User: The target is a cytochrome c domain-containing protein from Thiotrichales: MKNISLLKAAGRALRAALLLSAAMLIAAPQVMAGDPLKGGKIYNQQCKQCHGSSGKSTFPGVADFSRGEGLMIADHELLQKIRDGRGMMPAFRGILKDDDISDVITYLRKLRR
The starting nanobody is: QVQLVESGGRLVQTGGSLRLSCAASGDTFGIFAMGWFRQAPGKEREFVAAIRGDNGKTYYADSVAGRFTISRDNAKNTVALQMNSLKPEDTAIYYCAALVLTSSGIFHLYWGQGTQVTVSS

Folding the sequences together gives this model.
């Protein structure tokens, strides 16, 4: 019966479309992971003058990222500290987007030894 | 560009009080925070106090908390450090600093030339 063959063909096309849509959705959801290349550019523009090019700073009272200072906390806590600033460290809320800050944090974790 | 000029440093006796002042001039729009640092002979420069322009919040090093008070006069772009109960360990050159947000969204830090505080025993 020709109607059964058309239903089978439509079912395969529908399943293929659903699988392609699901694959596209799955491929997108991990954008939340930080990009250390983008983070490094932001670090050089915004952080380096106080924290040093390698994360080892001689600026007084500034965390030495090469030794992991200030980095022994969860990413969401570190994100909040960068957003709010402290003392002479600027508040980056409204200056850097949360994704930008996540990129910086990923970069900072690479400076730790 | 921002220029910072400290004033008020002098010789005082232990237990005495002293008020430092720092005036900012030049392109002072975008001053985000101002603060004080100090450097004793043979030591590295250390943080003393800061005040934020965005929310007025103050921060102090543990060694000065309860004795020093930072304040800001936004109309004059001036920050002051009231230092009470001074100790010989407070002897240092005191530097003013300002953190300035540029129109490109980049922060830049400026320093004053320093003012000497000497606390005699």
Where do they meet?

Reply: Numbering each chain sequentially, the nanobody covers target helix residues Q45, Q46 and Q49, loop residues F59 and P60, and a stretch from D84 to I95. Its CDRs make most contacts, while its framework meets target F59, P60 and M88. All structures and outcomes here are model predictions, untested by experiment.

User: What do F32Y, A50L and L99M do in the nanobody?

Reply: F32 starts against target P90 and A91, A50 against G87 and M88, and L99 against M88 and P90. The variant comes out ahead in the prediction and becomes the running best. Y32 hydrogen-bonds to target A91's backbone, while L50 and M99 keep the same partners. Fuller nonpolar packing around M88 may help, though no substitution is isolated.

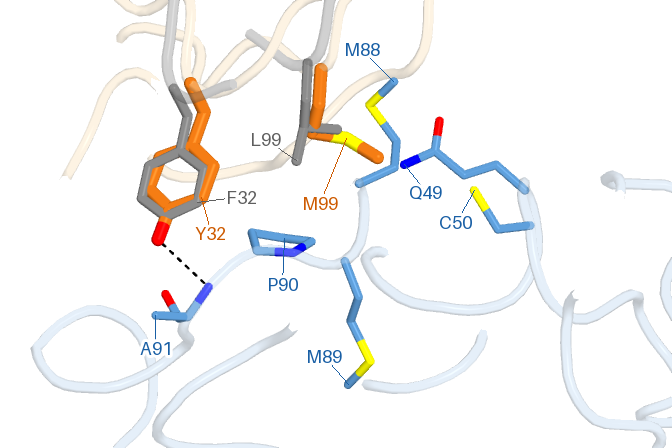
L99M and F32Y near target M88, P90 and A91, with old side chains gray, new ones orange and target residues blue. Only one of the repeated predictions is pictured each time, with dashes for its possible hydrogen bonds; the discussion ignores those that don't recur across predictions.

User: How about I106T and F107T?

Reply: In CDR3, I106 rests on target Q45 and Q46. F107 contacts target P90, F92 and I95, and its backbone hydrogen-bonds to Q46 and Q49. This pair falls far behind in the prediction, with no reliable placement. Small, polar threonines probably cover that surface poorly.

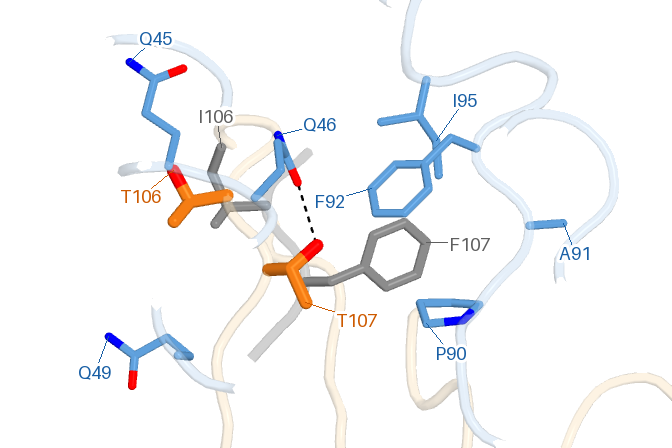
F107T and I106T beside target Q45, Q46, P90, F92 and I95.

User: And Y32I with R52A?

Reply: Y32 meets target P90 and A91, and R52 in CDR2 hydrogen-bonds to target G87's backbone. A far weaker binder is expected, and its position is uncertain. Losing both side chains' hydrogen bonds could be responsible.

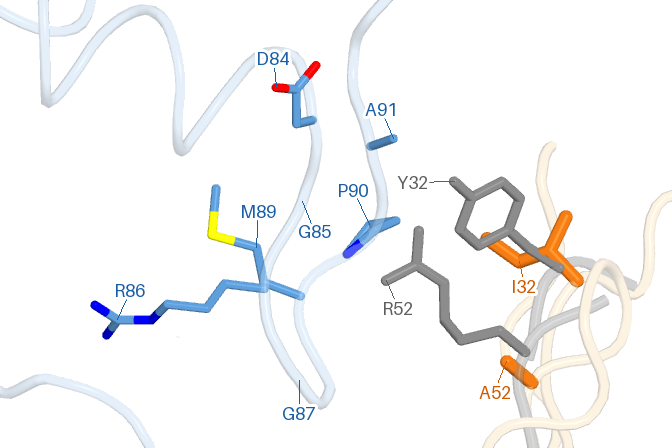
R52A and Y32I near target G87, P90 and A91.

User: What follows from Y59S and F107I?

Reply: Nanobody Y59 lies on target R86 and G87, and F107 on the P90, F92 and I95 patch. The prediction puts this far behind. S59 loses steady contact, while I107 keeps the patch but loses the hydrogen bond to target Q49. Nanobody Y32 and G105 also lose hydrogen bonds, suggesting a shifted fit that new contacts elsewhere cannot offset.

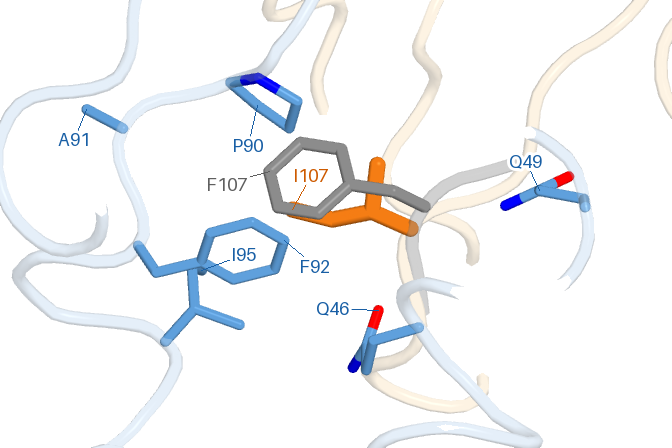
F107I among target Q49, P90, F92 and I95.

User: What about L50Y and M99L?

Reply: Nanobody L50 touches target G87 and M88, and M99 touches M88 and P90. The result is expected to be a weaker binder. Y50 retains only M88, L99 only P90, and nanobody F37 leaves target P60. Tyrosine may be too bulky, or leucine less adaptable than methionine.

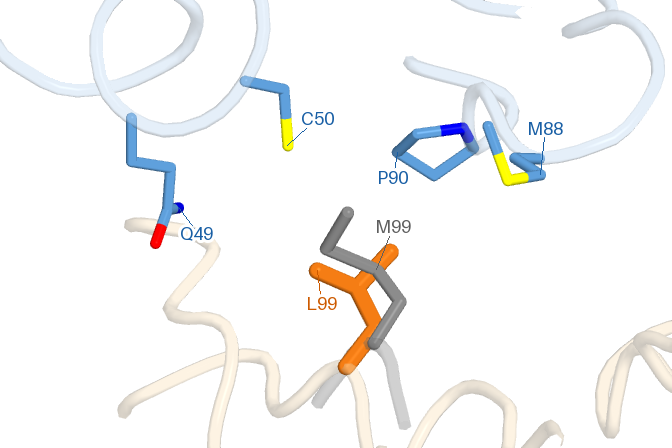
M99L beside target M88 and P90.

User: How do Y32F and T102R fare?

Reply: Y32 contacts target P90 and hydrogen-bonds to A91, while T102 has no lasting partner. They come out ahead in the prediction and join the running best. F32 touches both target residues, so the hydroxyl seems dispensable. R102 finds no steady partner either, and the contacts leave the gain unexplained.

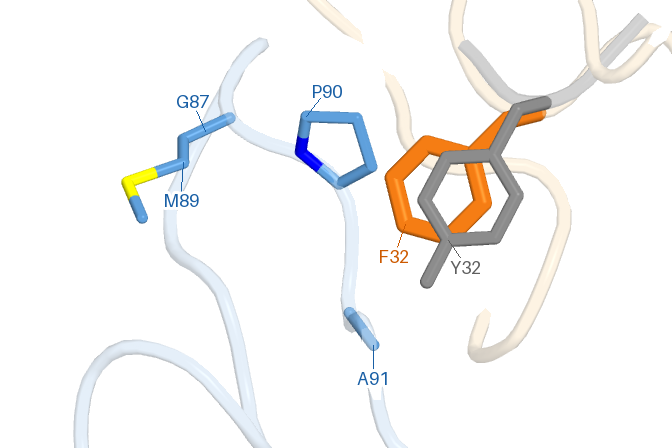
Y32F beside target P90 and A91.

User: And L50G with I106L?

Reply: L50 covers target G87 and M88, and I106 covers Q45 and Q46. This variant is predicted to bind more weakly. L106 keeps its partners, but G50 has none, and nanobody contacts with target F59 and P60 thin out. Glycine probably leaves a gap.

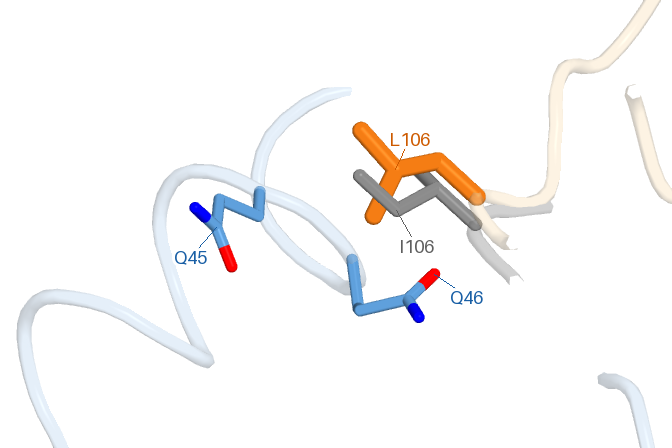
I106L against target Q45 and Q46.

User: What happens with L50V, Y59D and F107Q?

Reply: L50 meets target G87 and M88, Y59 meets R86 and hydrogen-bonds to G87, and F107 fills the nonpolar patch. The trio lands far behind in the prediction. V50 keeps its partners, D59 forms a salt bridge with target R86, and Q107 hydrogen-bonds to Q46 but leaves F92 and I95. The polar gains apparently cannot repay the lost aromatic packing.

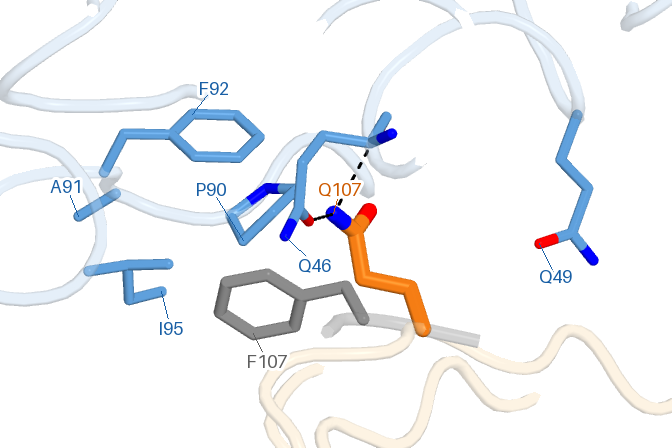
F107Q near target Q46, P90, F92 and I95.

User: What about A98V and L109Q?

Reply: A98 grazes target M88. L109 leans on target F59, and its backbone hydrogen-bonds to Q49. Much weaker binding is expected, and no dependable arrangement emerges. Glutamine may suit F59's ring poorly, or valine may crowd the base of CDR3.

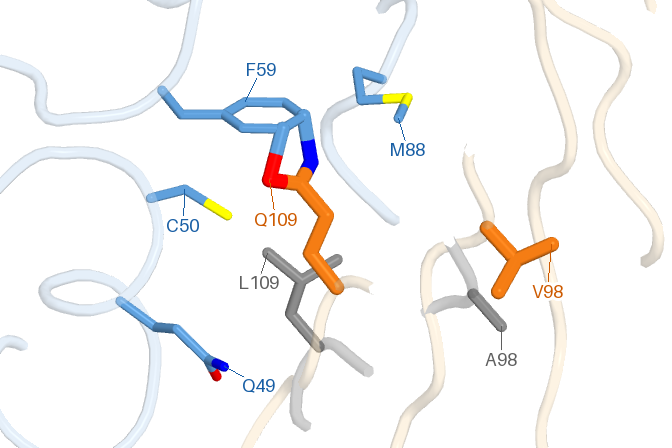
L109Q and A98V near target Q49, F59 and M88.

User: How do F32Y, L50A and M99H do together?

Reply: F32 touches target P90 and A91, L50 touches G87 and M88, and M99 touches P90. They come out far behind in the prediction. Y32 and H99 hydrogen-bond to the backbones of target A91 and M88, but nanobody R52 loses its bond to G87, and F37 and R45 leave target P60. A smaller residue at 50 and a more polar one at 99 may unsettle the fit.

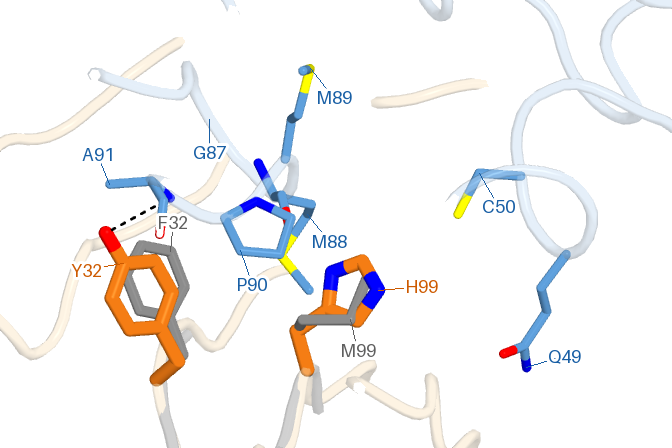
M99H and F32Y near target M88, P90 and A91.

User: And R52Q with L109N?

Reply: R52 now hydrogen-bonds to the backbones of target D84, G87 and M89, while L109 meets Q49 and F59. The prediction places the pair far behind, without a trustworthy pose. Glutamine likely cannot reproduce arginine's network, and asparagine offers F59 little nonpolar surface.

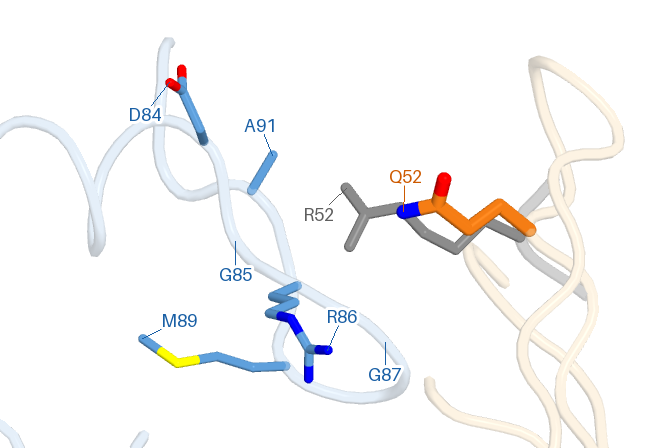
R52Q, overlaid on the earlier design's pose, near target D84, G87 and M89.

User: What do L50A and I106R change?

Reply: L50 sits against target G87 and M88, and I106 against Q45 and Q46. A weaker binder is expected. A50 keeps both partners with less bulk, and R106 retains only Q45. Nanobody H108 gains a hydrogen bond to target Q49, which seems not to offset the thinner packing.

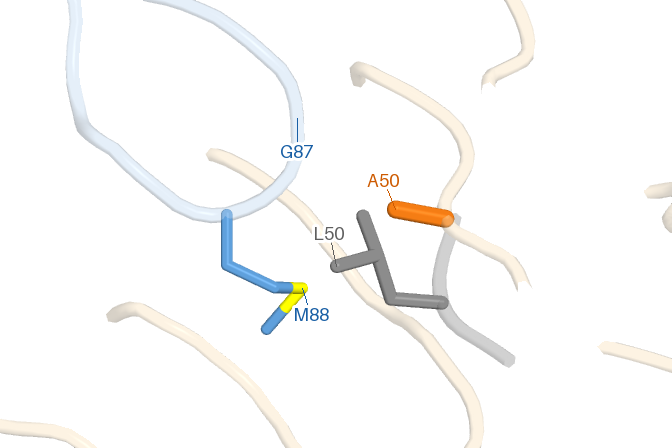
L50A beside target G87 and M88.

User: What about Y59N, A97D and F107D?

Reply: Y59 contacts target R86 and G87, A97 skims M88, and F107 covers P90, F92 and I95. This set trails far behind in the prediction, and its placement is unreliable. Burying aspartates against nonpolar surfaces is probably costly.

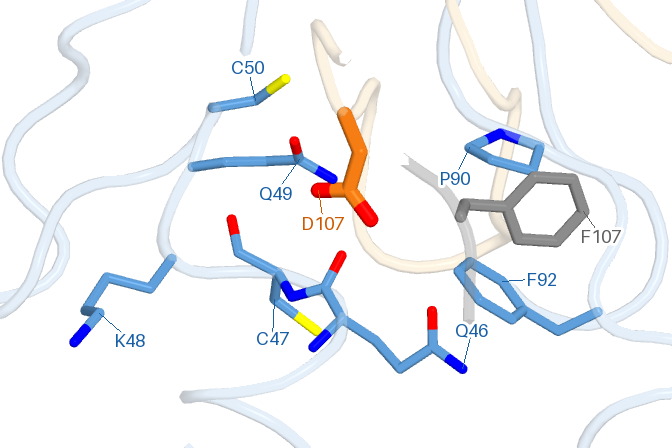
F107D, overlaid on the earlier design's pose, near target Q49, P90 and F92.

User: And D54M with H108T?

Reply: D54 only brushes target A91, and H108 only brushes Q49. The prediction comes out about level, so the running best stays. M54 has no steady partner and T108 remains marginal, suggesting that these edge positions contribute little.

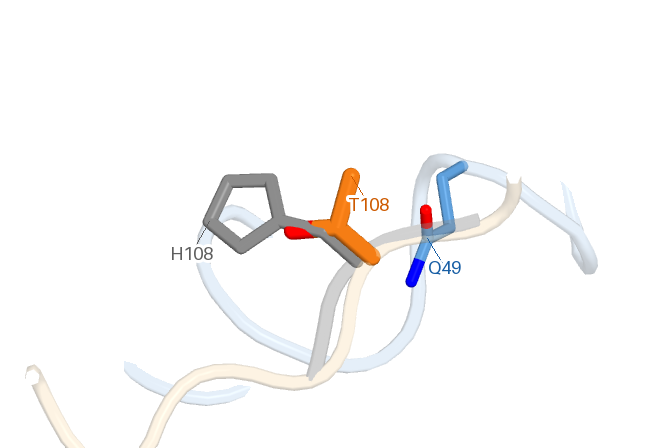
H108T beside target Q49.

User: How about R52Y and L109V?

Reply: R52 holds the target backbone at D84, G87 and M89, and L109 meets Q49 and F59. The variant is expected to be a far weaker binder, with no well-defined pose. Tyrosine cannot donate arginine's several hydrogen bonds, and valine may fall short of F59, so either could be responsible.

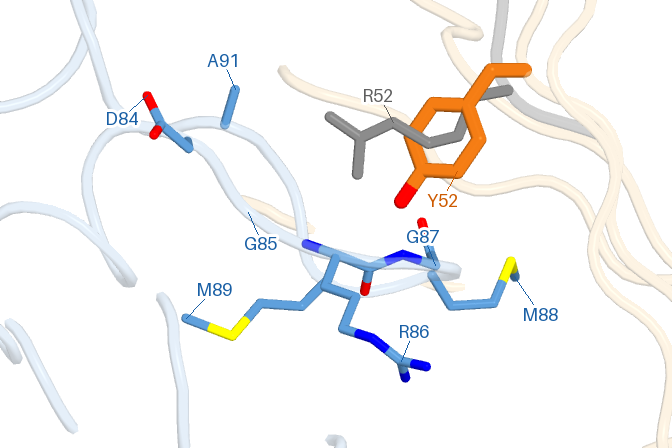
R52Y, overlaid on the earlier design's pose, near target D84, G87 and M89.

User: What do A33V and S104T do?

Reply: A33 in CDR1 lightly touches target G87 and M88, while S104 has no steady contact. The pair comes out ahead in the prediction and is carried forward. V33 settles against target M88, and T104 still lacks a partner. Better filling beside M88 is a plausible reason, although nanobody F32 leaves target A91, and Y59 leaves R86 and G87.

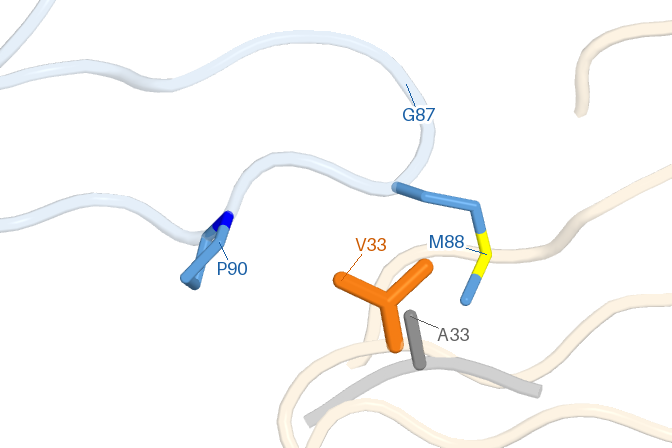
A33V near target G87, M88 and P90.

User: Which design is best overall, and what does this target want?

Reply: The best carries A33V, A50L, L99M, T102R and S104T, and comes out far ahead of the start in the prediction: QVQLVESGGRLVQTGGSLRLSCAASGDTFGIFVMGWFRQAPGKEREFVALIRGDNGKTYYADSVAGRFTISRDNAKNTVALQMNSLKPEDTAIYYCAAMVLRSTGIFHLYWGQGTQVTVSS

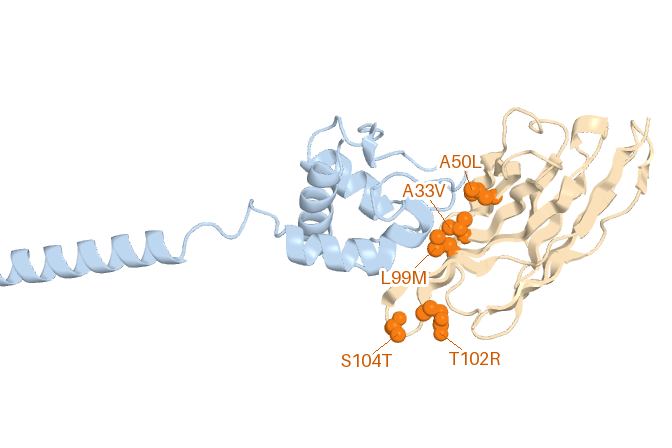
The final complex, with the target pale blue, the nanobody pale orange and side chains differing from the start as orange spheres.

The predictions favor nonpolar packing around target M88 and P90, supplied by nanobody V33, L50, M99 and an aromatic ring at 32. They favor phenylalanine at 107 for target P90, F92 and I95, isoleucine at 106 for Q45 and Q46, and leucine at 109 for F59, alongside framework F37 and W111. The favored hydrogen bonds run from nanobody R52 to the target backbone at D84, G87 and M89, and from the CDR3 backbone to target Q46 and Q49.

The predictions disfavor variants that replace R52, F107 or L109, shrink L50, or put polar groups at 99 or 107, even where new hydrogen bonds appear. Variants replacing nanobody Y59 also trail, but all of them lose F107 too. Because the substitutions come in groups, each position's share remains an inference.